A binder to this site on a PqqD family protein from Sulfolobaceae had to solve two chemical problems at once: covering exposed hydrophobic side chains on strands and helices, and satisfying the charges and backbone groups among them. Burying nonpolar surface is generally favorable, but burying a polar group without a partner is costly.

Target sequence: MELKKRIKLKEEKFGVVVFDTETEKVFVTNNIGKEIIEKLKEGKNLNQIVDELVKEYEEDSEQIRKDVNEFIEQLKKMDLVKE

Starting nanobody (VHH): QVQLVESGGGLVQPGGSLRLSCAASGSDFDISFRGWYRQAPGKQRELVAHIDVDGSTFYADSVKGRFTISRDNAKNTVYLQMNSLKPEDTAVYYCNEFSLDDDDDKPFREVGKMSWGQGTQVTVSS

All structures and outcomes here were computed by a structure prediction model rather than measured, and real binding may differ. Numbering is sequential along each chain and follows no antibody scheme.

The nanobody's third binding loop, CDR3, made backbone hydrogen bonds with target Val26, Val28 and Asn30, and set its own Phe108 among target Phe27, Phe71, Gln74, Leu75 and Leu80. CDR1, CDR2 and the framework met the target between Lys10 and Glu24. Each design was compared with the parent sequence, meaning the best so far, and only improvements were carried forward.

The first design changed aspartate 105 to threonine, lysine 106 to tyrosine and proline 107 to threonine. Asp105 and Lys106 had only grazed the target, whereas Pro107 had touched target Phe71 and shared a backbone hydrogen bond with Asn30. The result was a poorer predicted binder, with no reliable placement. Proline restricts the backbone, so its removal may have loosened the loop, although its effect was not isolated.

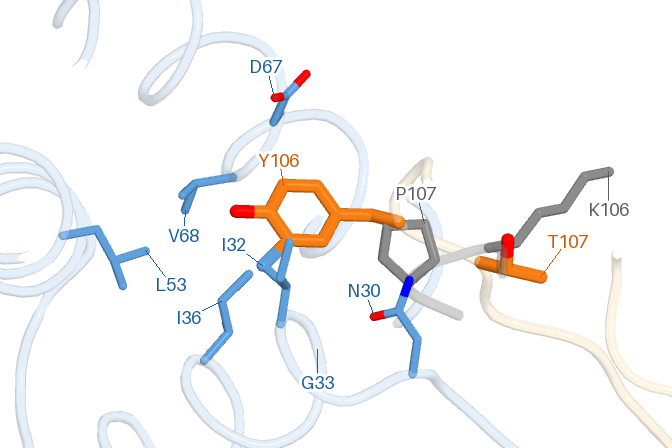
Proline 107 to threonine and lysine 106 to tyrosine near target Asn30, Ile32 and Asp67, with old side chains gray, new ones orange and target residues blue. Dashes in these pictures mark polar contacts in a single prediction; the text counts only contacts that most of the models share.

Next came leucine 100 to valine and methionine 114 to glutamine. Leu100 had rested against target Phe14 and Val28, and Met114 against target Val26. The pair was predicted to stabilize the complex and entered the parent sequence. Both positions kept those contacts, and Gln114 added a hydrogen bond to the backbone of target Glu24. An amide can donate such a bond where methionine cannot, which plausibly helped, though either substitution could have contributed.

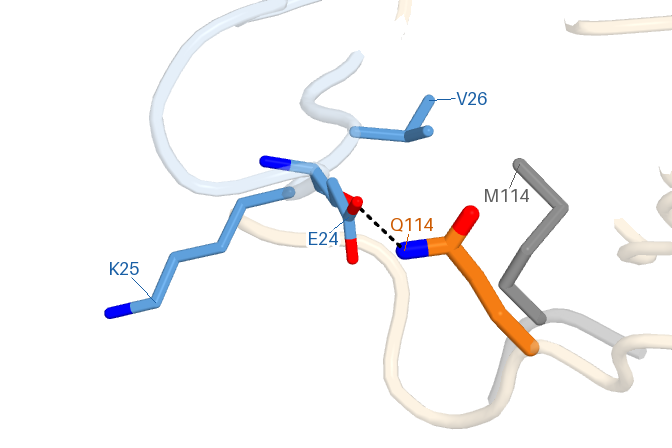
Methionine 114 to glutamine beside target Glu24, Lys25 and Val26.

Phenylalanine 33 to isoleucine was combined with arginine 109 to tryptophan and glutamate 110 to tryptophan. In CDR1, Phe33 had touched target Glu12 and Phe14. Arg109 had paired its backbone with target Val28, and Glu110 had lain against target Lys25 and Phe27. This was a much poorer predicted binder, and its position was uncertain. Adjacent tryptophans may have been too bulky for a segment running so close to the target strand.

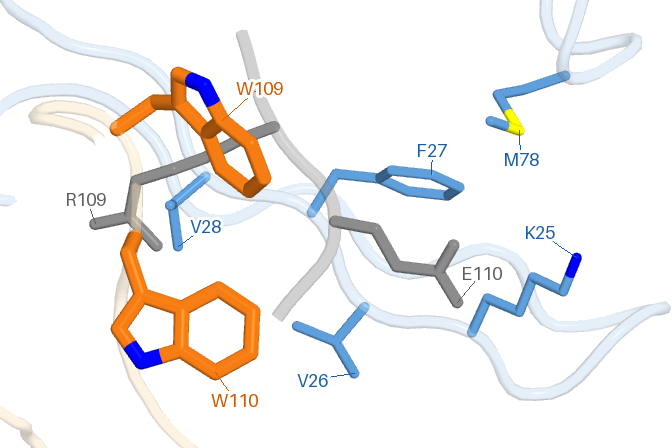
Arginine 109 and glutamate 110, each changed to tryptophan, overlaid on the parent's pose near target Lys25, Phe27 and Val28.

Another design carried phenylalanine 33 to aspartate, phenylalanine 98 to tyrosine and glutamine 114 to valine. Phe33 had adjoined target Glu12, Phe98 had covered target Phe19 and Val26, and Gln114 had bonded to target Glu24. These substitutions were predicted to destabilize the complex greatly. No dependable arrangement emerged, but a carboxylate near target Glu12 could have been repelled, and a valine side chain cannot form hydrogen bonds.

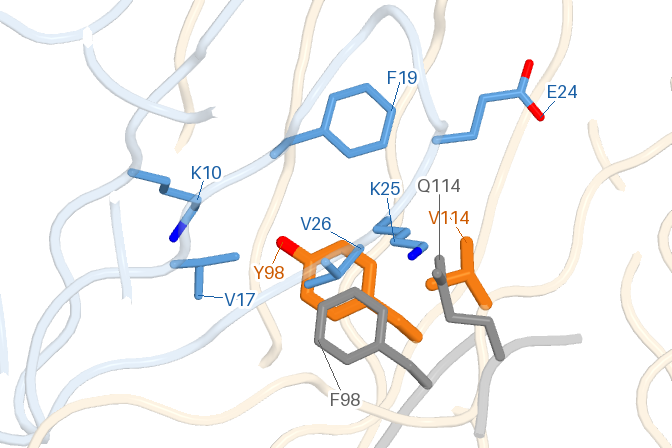
Phenylalanine 98 to tyrosine and glutamine 114 to valine near target Phe19, Glu24 and Val26.

Phenylalanine 33 to tyrosine was then tried with aspartate 104 to asparagine and proline 107 to methionine. Phe33 had met target Glu12 and Phe14, Asp104 had lacked a steady partner, and Pro107 had met target Asn30 and Phe71. The design was a far better predicted binder and became the parent sequence. Tyr33 hydrogen-bonded to target Glu12 and touched Val17, while Asn104 gained a backbone hydrogen bond with target Asn30. Met107 kept proline's contacts and also reached target Ile32 and Asp67. In the framework, Leu47 gained a backbone bond with target Thr21. A donor for the carboxylate and a longer side chain against the helices probably both helped.

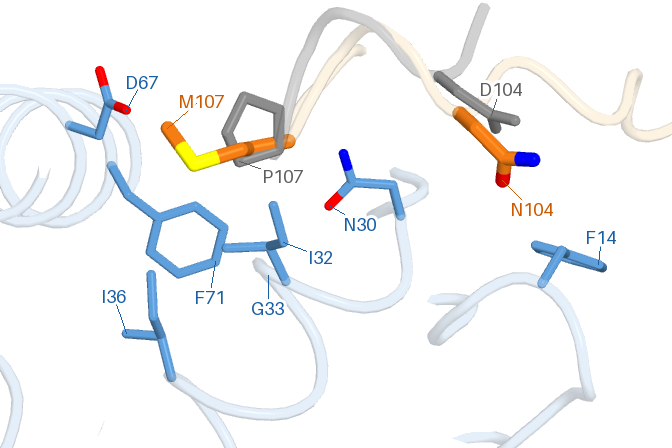
Proline 107 to methionine and aspartate 104 to asparagine near target Asn30, Ile32, Asp67 and Phe71.

The following design changed aspartate 30 to glycine, phenylalanine 58 to tyrosine and lysine 106 to proline. Binder Asp30 had made no steady contact, Phe58 in CDR2 had touched target Lys8 and Phe19, and Lys106 had made backbone bonds with target Asn30. It was a poorer predicted binder. Tyr58 traded target Phe19 for Thr21, and Pro106 lost the hydrogen bonds. Proline has no backbone amide hydrogen, which may have made it unsuitable here.

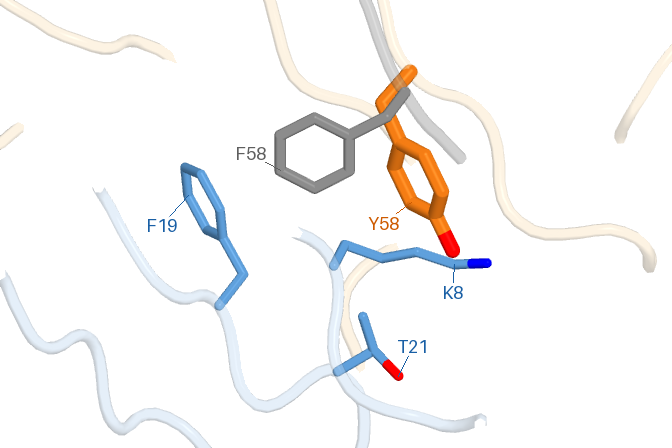
Phenylalanine 58 to tyrosine near target Lys8, Phe19 and Thr21.

Tyrosine 33 to phenylalanine was paired with methionine 107 to leucine. Tyr33 had bonded to target Glu12, and Met107 had spanned target Asn30, Ile32, Asp67 and Phe71. The pair was predicted to destabilize the complex. Phe33 still touched target Glu12 but could not hydrogen-bond to it, while Leu107 kept most of methionine's contacts. The missing hydroxyl was a likely cause, though leucine's branched shape may also have mattered.

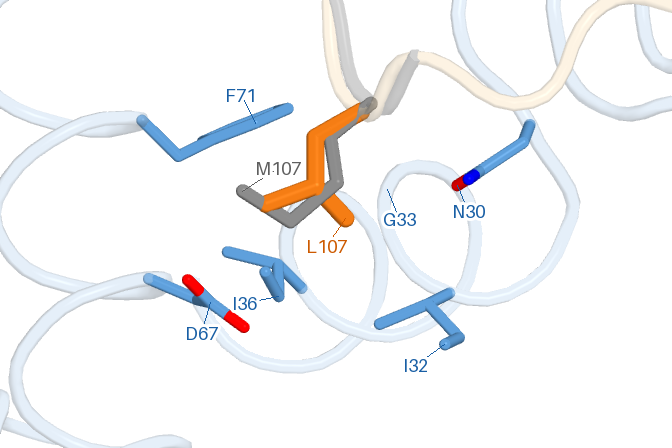
Methionine 107 to leucine among target Asn30, Ile32, Asp67 and Phe71.

Tyrosine 33 to tryptophan, phenylalanine 108 to tryptophan and arginine 109 to isoleucine came together. The old residues had engaged, respectively, target Glu12, the hydrophobic patch around Phe71 and the backbone of Val28. A much poorer predicted binder resulted, which could not be placed with confidence. The larger rings may not have fitted, but there were no reliable contacts to confirm this.

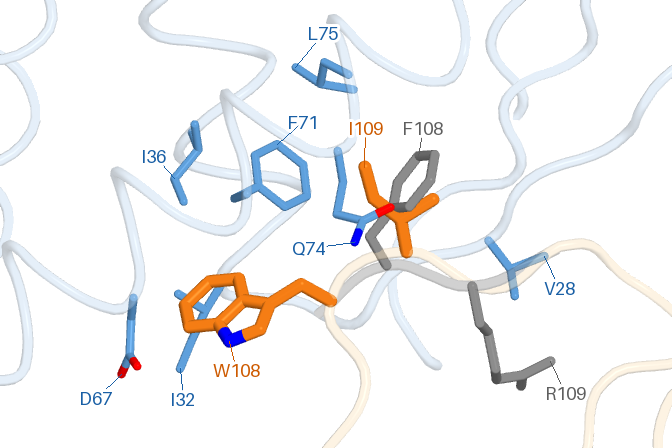
Phenylalanine 108 to tryptophan and arginine 109 to isoleucine near target Val28, Phe71 and Leu75.

Histidine 50 to serine, phenylalanine 58 to leucine and phenylalanine 98 to tyrosine altered residues that had all touched target Phe19. Predicted binding was essentially unchanged, so the parent sequence stayed. Ser50 and Leu58 preserved their predecessors' contacts, while Tyr98 retained only target Val26. This part of the interface appeared to tolerate smaller side chains in CDR2, unless opposing effects had cancelled.

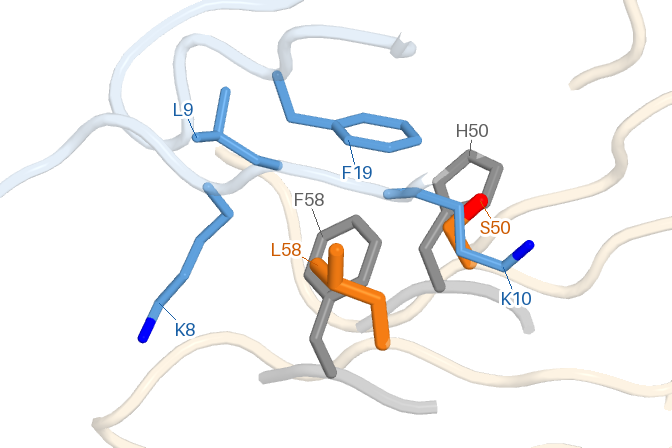
Phenylalanine 58 to leucine and histidine 50 to serine near target Lys8, Lys10 and Phe19.

Aspartate 52 to asparagine was joined with phenylalanine 108 to leucine. In CDR2, Asp52 had formed a salt bridge with target Lys10 while lying near the like charge of Glu12, and Phe108 had covered the patch around target Phe71. This was a comparable predicted binder and was not kept. Asn52 still touched target Lys10, and Leu108 stayed on the helix but lost target Phe27 and Leu80. Relief from repulsion may have offset the lost interactions.

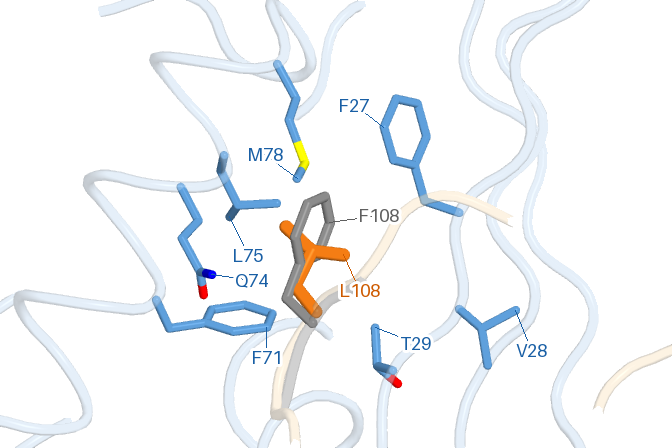
Phenylalanine 108 to leucine near target Phe27, Phe71, Leu75 and Met78.

Valine 100 to alanine accompanied aspartate 103 to serine. Val100 had bridged target Phe14 and Val28, whereas Asp103 had had no regular partner. The substitutions were predicted to destabilize the complex strongly. Ala100 no longer reached target Val28, Ser103 only brushed target Asn30, and binder Leu47 lost its hold on target Thr21. Alanine was probably too small for this hydrophobic space.

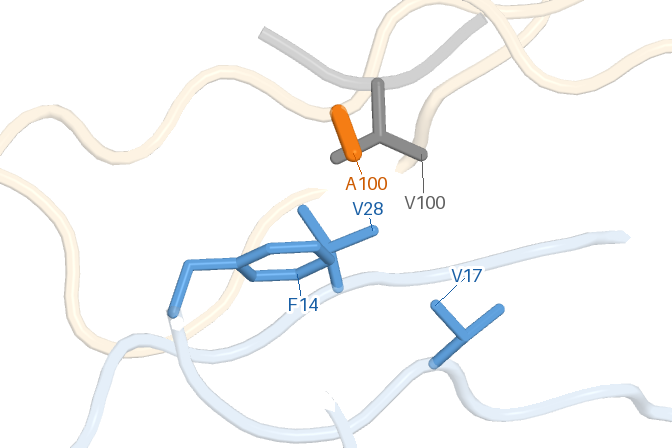
Valine 100 to alanine near target Phe14, Val17 and Val28.

The next design changed phenylalanine 98 to tyrosine, lysine 106 to methionine and phenylalanine 108 to tyrosine. Phe98 had touched target Val17, Phe19 and Val26, Lys106 had bonded to target Asn30, and Phe108 had occupied the target's Phe71 patch. It was a far poorer predicted binder. Tyr108 kept the same neighbors, but Met106 retained only part of the bonding to target Asn30, and binder Tyr98 and Phe58 lost target Phe19. Placing hydroxyls in nonpolar surroundings may have been costly, although Tyr98 had been tolerated beside smaller CDR2 residues.

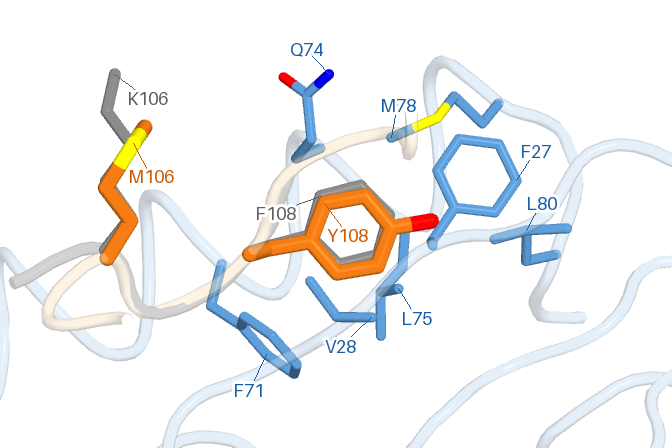
Phenylalanine 108 to tyrosine and lysine 106 to methionine, with target Phe27, Phe71, Leu75 and Leu80.

Aspartate 52 to serine and glutamine 114 to asparagine shortened the partners of target Lys10 and Glu24, respectively. Together they were predicted to destabilize the complex. Ser52 scarcely reached the target, and Asn114 made no lasting contact. Because Asn52 had given up the same salt bridge without net harm, insufficient reach seemed a likelier explanation than lost charge.

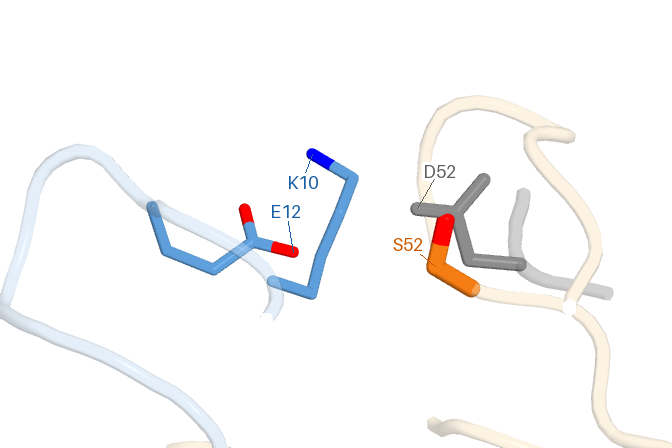
Aspartate 52 to serine near target Lys10 and Glu12.

Asparagine 104 to aspartate was tried with lysine 106 to serine and glycine 112 to threonine. Asn104 and Lys106 had bonded to target Asn30, while Gly112 had made no steady contact. The outcome was a much poorer predicted binder. Asp104 lost its bond, Ser106 kept the backbone pairing, and Thr112 found no partner. Added charge in an acidic loop, or a branched residue replacing flexible glycine, may have disturbed CDR3.

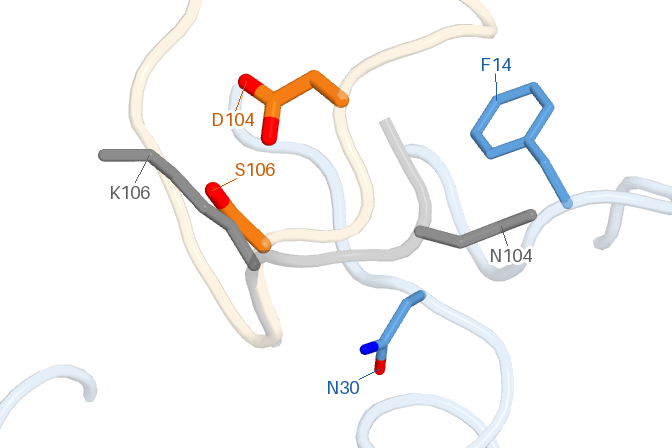
Lysine 106 to serine and asparagine 104 to aspartate near target Phe14 and Asn30.

Aspartate 52 to asparagine and lysine 106 to serine were then combined with aspartate 102 to leucine. Asp52 had lain near target Lys10 and Glu12, Lys106 had bonded to target Asn30, and Asp102 had only skimmed target Phe14. This better predicted binder became the parent sequence. Leu102 settled against target Phe14, Asn52 touched target Lys10, and Ser106 kept its backbone pairing, although Met107 lost its own. Replacing a charge with hydrocarbon beside an aromatic ring was a plausible source of the gain, but it was not tested alone.

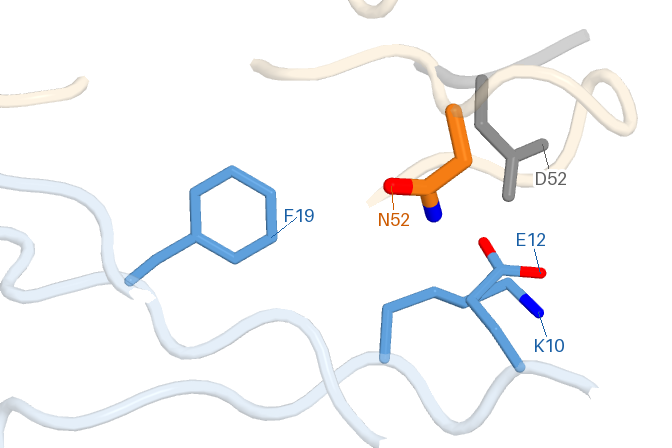
Aspartate 52 to asparagine near target Lys10, Glu12 and Phe19.

Valine 100 to isoleucine came with aspartate 105 to leucine. Val100 had touched target Phe14 and Val28, and Asp105 had made a backbone hydrogen bond with target Asn30. Predicted stability stayed about level, and neither substitution was retained. Both new side chains contacted target Phe14 and Val28, so added nonpolar contact may simply have balanced the lost bond.

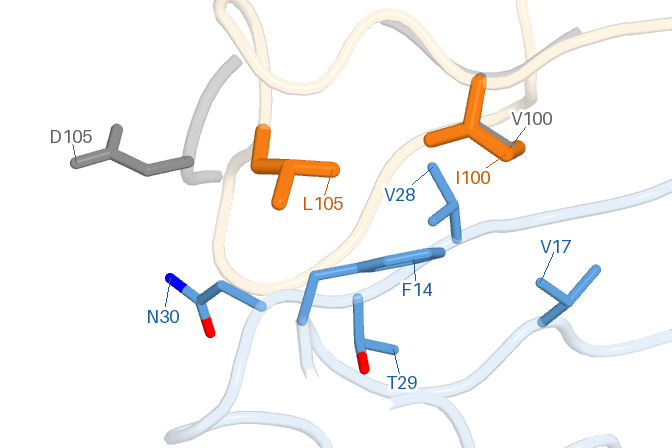
Valine 100 to isoleucine and aspartate 105 to leucine near target Phe14, Val28 and Asn30.

Leucine 102 to methionine, serine 106 to threonine and valine 111 to isoleucine followed. Leu102 had touched target Phe14, Ser106 had paired with target Asn30, and Val111 had met target Val26 and Val28. These were predicted to destabilize the complex. Ile111 preserved valine's contacts, but Met102 left the aromatic ring and Thr106 lost the backbone bond, suggesting that the cost arose at those two positions.

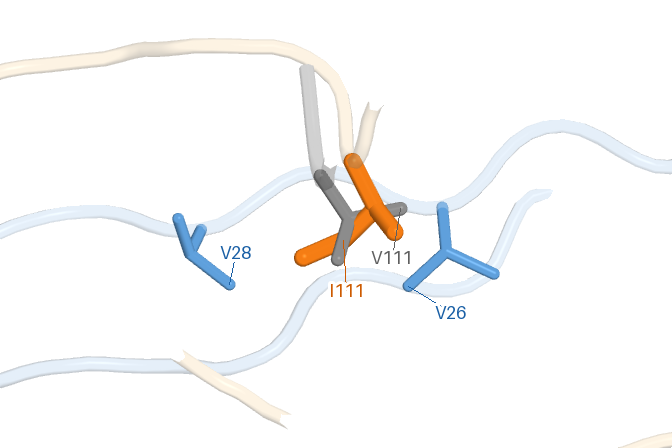
Valine 111 to isoleucine beside target Val26 and Val28.

Another design changed methionine 107 to glutamine, arginine 109 to tryptophan and glutamine 114 to phenylalanine. Met107 had lain against the target helices, while Arg109 and Gln114 had bonded to the target backbone at Val28 and Glu24. It was a far poorer predicted binder, without a trustworthy pose. Polarity beside target Ile32 and Phe71, bulk along the strand and a lost donor could each have contributed.

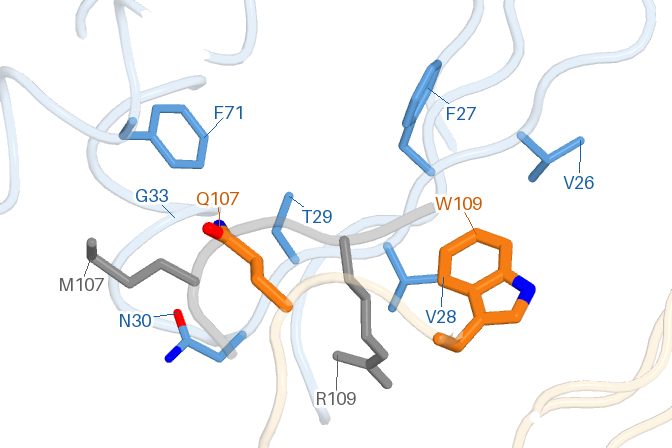
Methionine 107 to glutamine and arginine 109 to tryptophan near target Val28, Asn30 and Phe71.

The best design overall differed from the start by Tyr33, Asn52, Val100, Leu102, Asn104, Ser106, Met107 and Gln114. It was a far better predicted binder than the starting nanobody, with a confidently modelled interface.

Final sequence: QVQLVESGGGLVQPGGSLRLSCAASGSDFDISYRGWYRQAPGKQRELVAHINVDGSTFYADSVKGRFTISRDNAKNTVYLQMNSLKPEDTAVYYCNEFSVDLDNDSMFREVGKQSWGQGTQVTVSS

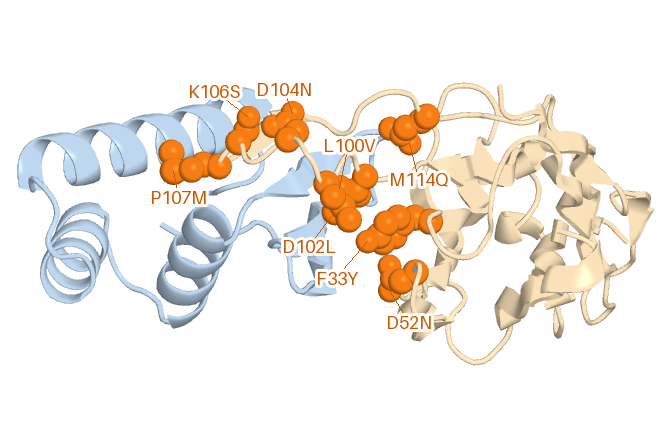
The final complex, with the target pale blue, the binder pale orange and side chains that differ from the start as orange spheres.

The predictions favored a CDR3 whose backbone at positions 106, 109 and 111 paired with target Asn30, Val28 and Val26, flanked by hydrophobic side chains of suitable size. These were valine or isoleucine at 100 and leucine at 102 against target Phe14, methionine at 107 across the helices, phenylalanine or possibly leucine at 108 by target Phe71, and phenylalanine at 98 over target Phe19. At the polar margins, they favored Tyr33 for target Glu12 and Gln114 for the backbone of target Glu24, along with asparagine at binder positions 52 and 104.

Since substitutions were always made in groups, the warnings were tentative. The predictions disfavored designs with shorter side chains than these at 100 or 114, proline at 106, threonine at 112, tyrosine or tryptophan at 108, tryptophan at 109 or 110, or the loss of the donors at 33 and 114.